Biochemist: The target is the transcriptional regulator MntR from Pirellulaceae.

Target sequence: MRKPSTRSSPTKNQHESVRKDHAIETAQDYVEAIDDLIAEKGECRLVEIARRFAVSHVTANRTVARLKRDGFVQSEPYGPISLTASGRRMAIESRRRHEIVLRFLKTLGVREETAVLDAEGMEHHVSEETLQAMERYVQRETETAEETNSSGKNPVAVNTKPRRRG

Starting binder: SLKELIDIVMRAVKYMEKKGSKAFKWKEILLKAAERQINKLLKKEGNEKTKKKYKKLEKKLKKFIKKFKKKKKKKK

The predicted pose of the binder on its target:
């Protein structure tokens, strides 16, 4: 029957969308990790990737092979893994999204250590529109804090009612 | 502003609901953080007009959270 193209079941279409989203999220995480490993250790090898993601070498190899096929990474046989221009752009964008979410959580009072972990997963589930709103909100809150510090905080403690600093 | 914060959080949670149950953890994190921020601002605020505004926003957020918790039980 020709209704298959719409997949009569929303659940099945949702599963396909979720798998595609997962593959994209995995690619983003991997290119970011490859970039980090190169910066940290001078090169990136498959074993380091497997260790970092706590996956088997077989699993890491399959993912890297997919990233090579998709044009995000490159490597010589038995050689180190590096990013293509596309892979580097993806790593930069992933890092940008992470930073925006991290700052937003910290502005809401989430402790640094917790915010780092939560931002790592959350960045994949926030739309670009919302990220931009988060970024603007954080910028305004930072500007407000700076204005308060500048106007109320020429070390002269105008704010603190100086009578007794005890 | 607090209205802006609540709008951002509610928008983010709605988007995460479209992406399915795997985003459930992050919805809770955002909603709890927003509640904490409202409580902080209410405790510090001396202006009655502003307090009234914040309480309206708190009520809106709590209503939204209640709806979210019902969906969580259903999805489980």

Structural biologist: All structures and binding effects here are computed predictions, not experimental measurements.

Biochemist: The first trial mutates the binder with Y15I/I29Y. What happens?

Structural biologist: It is expected to be a much weaker binder than the start, our reference. In helix 1, Y15 lies against target H125, V126 and S127; in helix 2, I29 meets target D118 and M122. The variant cannot be placed reliably, so its contacts are unknown.

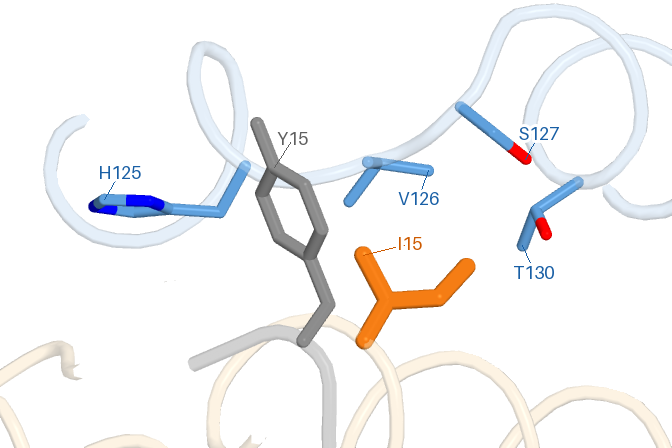
Y15I near target H125, V126, S127 and T130, with the old side chain gray, the new orange and target residues blue. Throughout, dashed lines are the polar contacts of just the one model drawn; a bond that most other predictions lack is treated as absent in the text.

Biochemist: What about L5F/K22E?

Structural biologist: Expect a much weaker binder, with no dependable position. L5 normally nestles against target F104, L108 and Y137, while K22 forms a salt bridge with target E25. A glutamate there could repel E25.

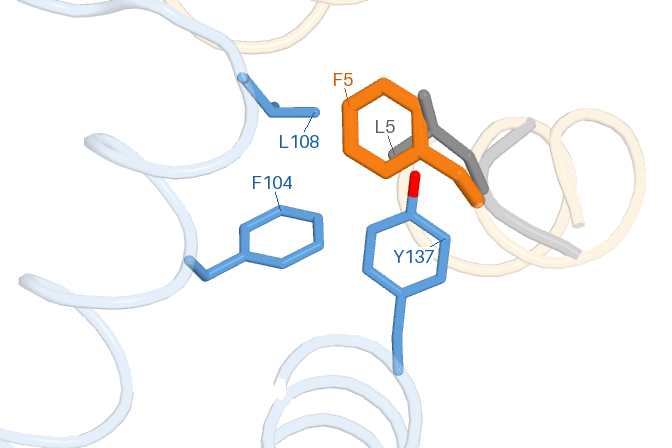
L5F, overlaid on the earlier design's pose, near target F104, L108 and Y137.

Biochemist: And Y15S/E45I?

Structural biologist: A far weaker binder is predicted. Little S15 only grazes target H125 and S127. The K22 salt bridge goes, as does W26's hydrogen bond to the target's D118 backbone. Loop position 45 makes no lasting contact either way, suggesting the missing ring matters more.

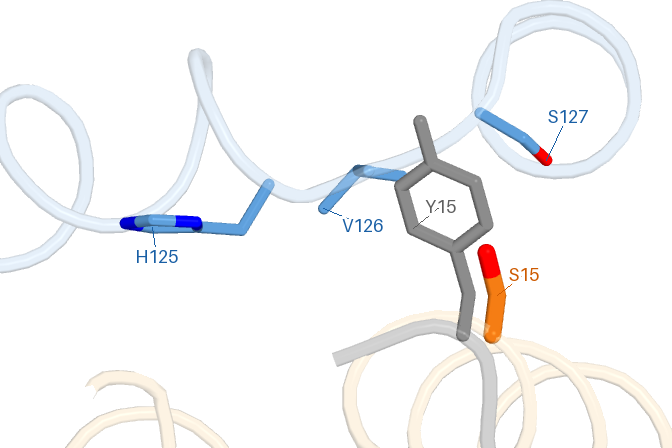
Y15S beside target H125, V126 and S127.

Biochemist: How does Y15L/A23E fare?

Structural biologist: It too is expected to bind much more weakly, and its placement is uncertain. Leucine lacks tyrosine's flat ring, and glutamate adds bulk and charge where A23 touches target H125. Either could be responsible.

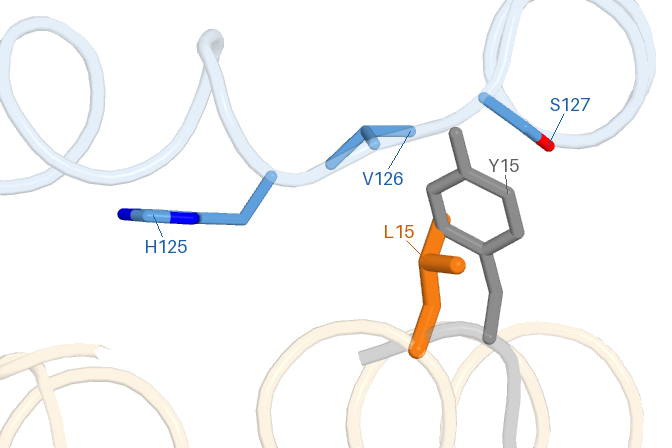
Y15L beside target H125, V126 and S127.

Biochemist: What does A12V/L30Q do?

Structural biologist: It should be a much weaker binder. A12 just brushes target T130, while L30 contacts target F104 and M122. Polar glutamine may suit that greasy surface poorly, but no trustworthy complex emerges to show it.

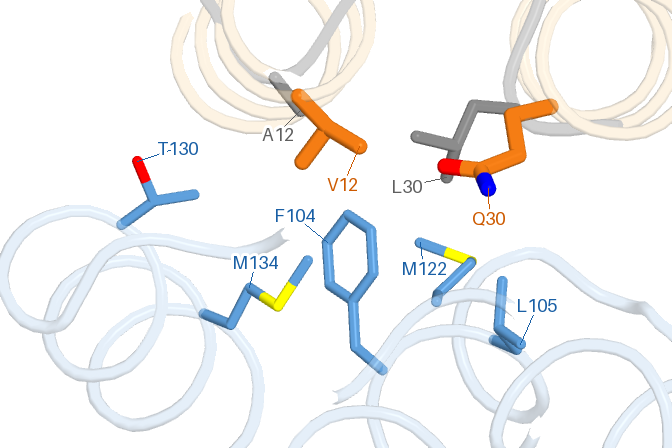
L30Q and A12V among target F104, L105, M122, T130 and M134.

Biochemist: And Y15H/W26T?

Structural biologist: Predicted binding falls sharply, leaving the arrangement unresolved. Both aromatic side chains give way to smaller ones. Besides its hydrogen bond, W26 covers target G121, M122 and H125, a span threonine probably cannot match.

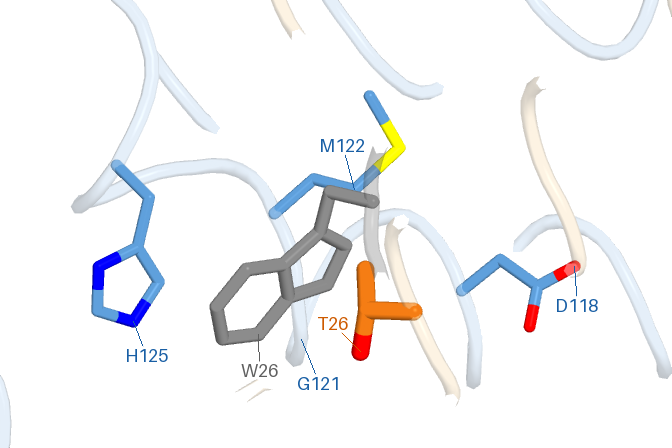
W26T near target D118, G121, M122 and H125.

Biochemist: What comes of E4G/A12S?

Structural biologist: A much weaker binder is expected, again without a settled position. E4 leans on target Y137 and forms a salt bridge with target R140. Glycine can do neither and may loosen helix 1; serine's share is unclear.

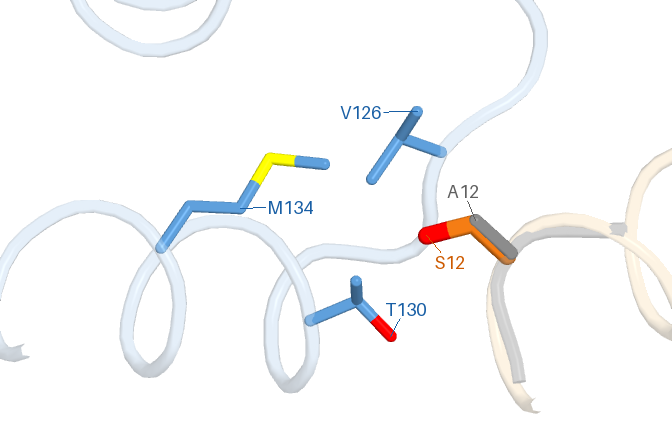
A12S near target V126, T130 and M134.

Biochemist: How about R11L/K53R?

Structural biologist: This is expected to be a stronger binder and becomes the reference. R11's salt bridge with target E129 gives way to leucine resting against E129 and T130. Position 53, in helix 3, has no steady target contact. Nonpolar packing may suit position 11, though the mutations aren't separated. The gain comes despite losing W26's bond to D118 and contacts from V9 and L30.

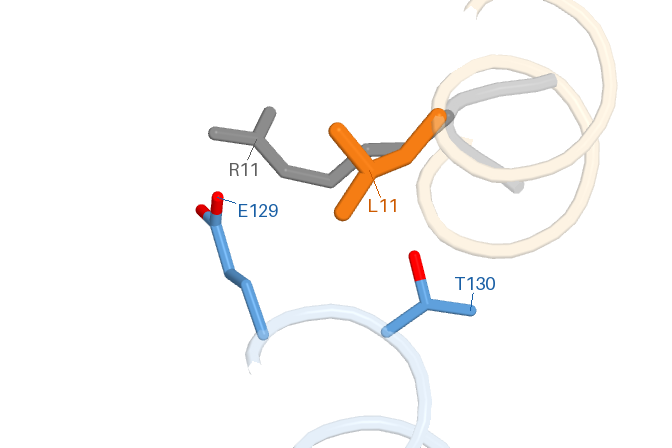
R11L beside target E129 and T130.

Biochemist: With those carried forward, what does K19R/Q37N give?

Structural biologist: Expected binding is about the same, so the reference stays. K19's hydrogen bond to the target's H124 backbone is exchanged for arginine's salt bridge with target E25 and hydrogen bond to H125. Meanwhile, shorter N37 only skims target T107 and L108, whereas Q37 rests on L108. Gains and losses may cancel.

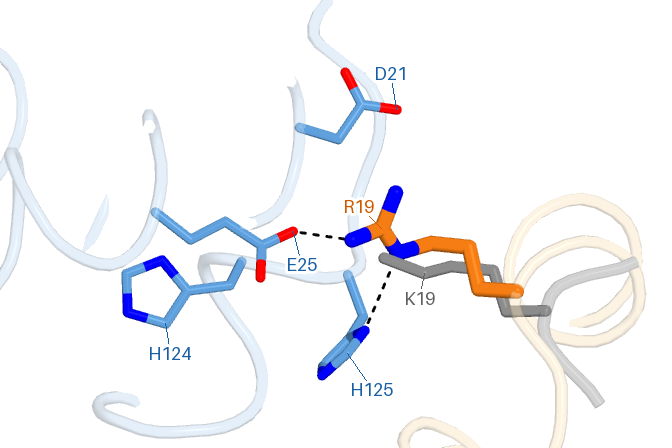
K19R near target D21, E25, H124 and H125.

Biochemist: And Y15H/L30W?

Structural biologist: The prediction is a much weaker binder. L30 now only brushes target F104 and M122; tryptophan presses against both and reaches L105, L108 and M134. However, histidine at 15 loses target H125, and Q37 loses L108. The extra contact evidently doesn't compensate, and the bulk itself might hurt.

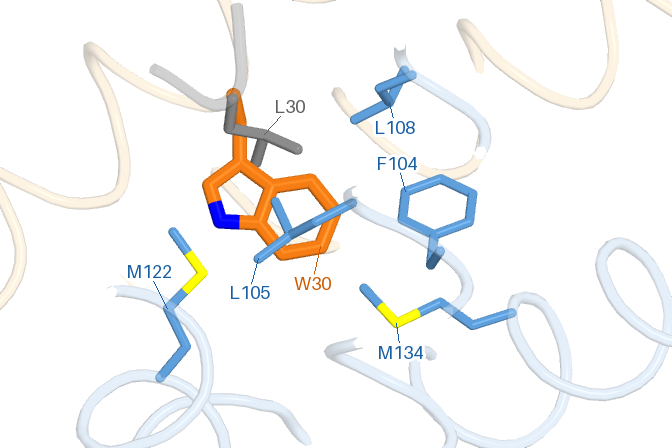
L30W among target F104, L105, L108, M122 and M134.

Biochemist: What happens with I8V/K22R?

Structural biologist: A stronger binder is expected, making this the new reference. Valine keeps isoleucine's contacts with target F104, A133 and M134 but releases Y137. K22 was by now only touching target H125; arginine instead hydrogen-bonds to target H22 and forms a salt bridge with E25. Binder K19 also gains a hydrogen bond to H125. This polar network plausibly helps, though valine may contribute.

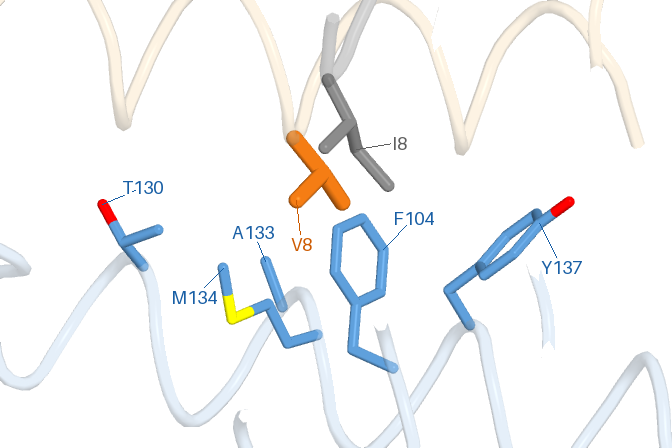
I8V among target F104, T130, A133, M134 and Y137.

Biochemist: From there, A23S/Q37H?

Structural biologist: It should bind about as well as the reference, which stands. Serine adds a hydrogen bond to target H125 where alanine simply touched it, but K19 loses its own, perhaps an even trade. H37 meets target L108 as glutamine does.

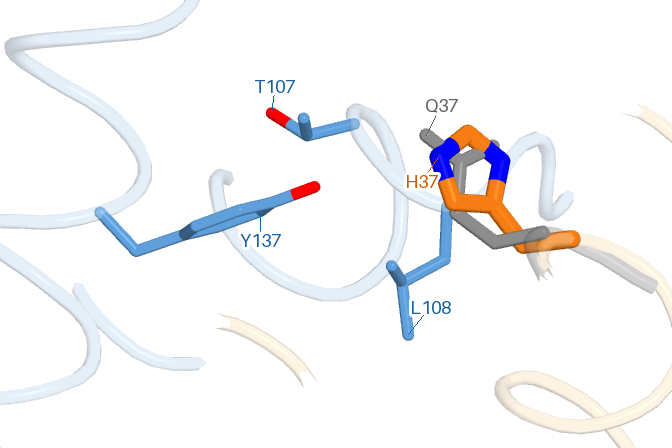
Q37H near target T107, L108 and Y137.

Biochemist: And Q37H/L61Y?

Structural biologist: No real change is predicted. Histidine again preserves the contact with target L108, while neither residue at position 61, in helix 3, engages the target consistently.

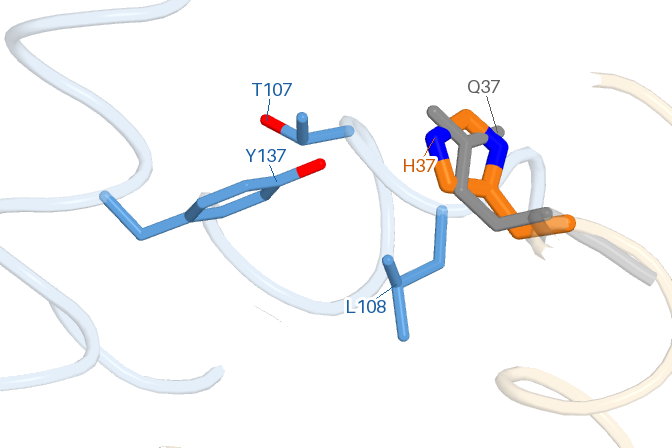
Q37H beside target T107, L108 and Y137.

Biochemist: What about V8L/K40E?

Structural biologist: That is expected to be a weaker binder. Leucine keeps valine's partners and adds target Y137, but K19 loses hold of target H125. Position 40 has no lasting contact before or after. The larger side chain may shift the binder, though the charge reversal could also matter.

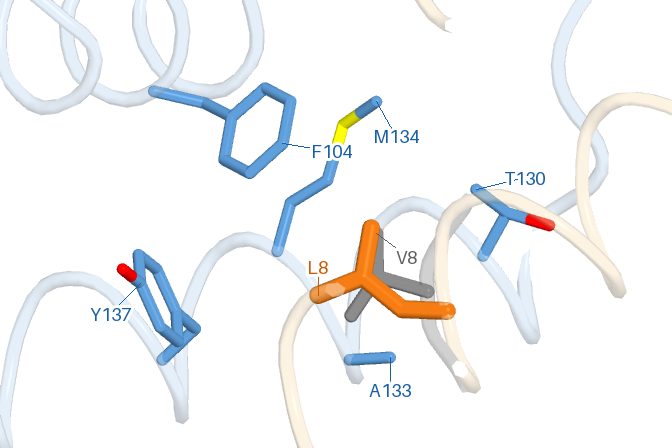
V8L among target F104, T130, A133, M134 and Y137.

Biochemist: How does L5F/I29L compare?

Structural biologist: Weaker binding is predicted. Phenylalanine meets the same target residues as L5, while leucine at 29 keeps target D118 but loses M122. K19's hydrogen bonds to target H124 and H125 also vanish. Both L5F variants fare worse, hinting that the ring fits poorly, but neither isolates it.

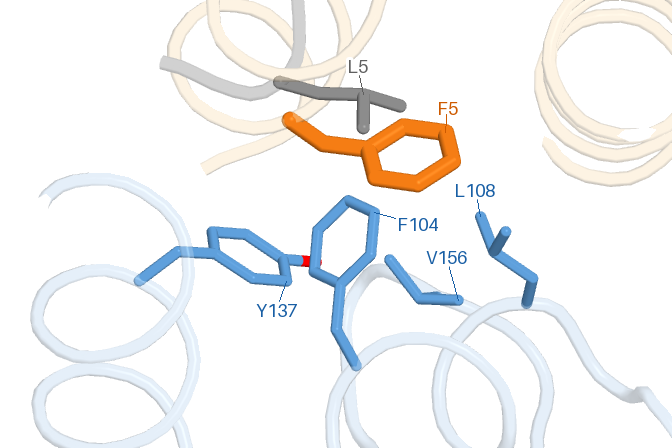
L5F against target F104, L108 and Y137.

Biochemist: And L11A/W26M?

Structural biologist: Expect a far weaker binder. Alanine no longer reaches target E129. Methionine retains target G121 and M122 but gives up D118 and H125, including the hydrogen bond W26 now makes to H125. K19's hydrogen bonds go too. Both side chains probably cover too little surface.

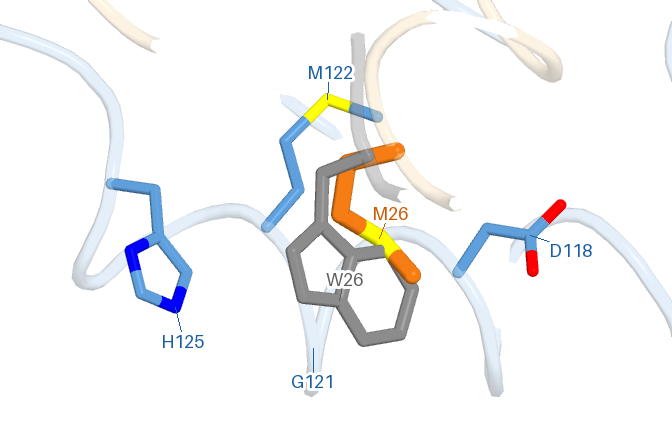
W26M near target D118, G121, M122 and H125.

Biochemist: What does Q37Y/L42V do?

Structural biologist: Expected binding hardly changes, so the reference holds. Tyrosine takes over glutamine's contact with target L108, and position 42 stays out of steady contact. W26's hydrogen bond to target H125 and A33's contact with L108 disappear without apparent cost.

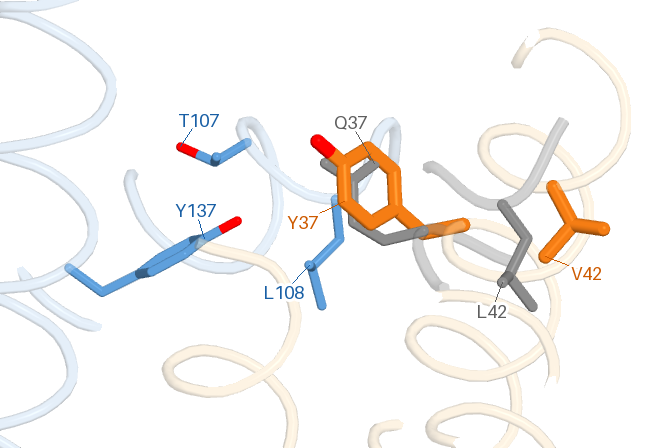
Q37Y and L42V, with target T107, L108 and Y137.

Biochemist: Which design is best overall?

Structural biologist: The one carrying I8V/R11L/K22R/K53R. It is expected to be a much stronger binder than the start, and its interface is confidently modelled.

Final binder: SLKELIDVVMLAVKYMEKKGSRAFKWKEILLKAAERQINKLLKKEGNEKTKKRYKKLEKKLKKFIKKFKKKKKKKK

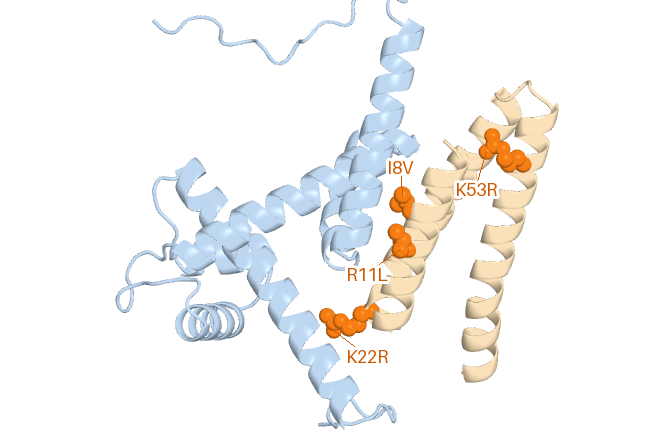
The final complex, with the target pale blue, the binder pale orange and side chains that differ from the start as orange spheres.

Biochemist: So what does this target want?

Structural biologist: Mutations came in pairs, so individual preferences are inferences. The predictions favor modest aliphatic side chains, binder L5 and V8, on the hydrophobic patch around target F104, L108 and M134. Nearby, binder E4 pairs with target R140, and L11 rests on target E129.

Around target M122 and H125, they favor the large aromatics Y15 and W26, supported by binder M16, I29 and a small residue at 23. Every variant replacing either aromatic is predicted to bind far more weakly. Positive hydrogen-bond donors suit target H22, E25 and H125: lysine or arginine at binder position 19, and arginine at 22. Position 37 tolerates several side chains.

The predictions argue against shrinking Y15 or W26, and more tentatively against glycine at 4, phenylalanine at 5, leucine at 8, alanine at 11, negative charge at 22 or 23, and glutamine or tryptophan at 30.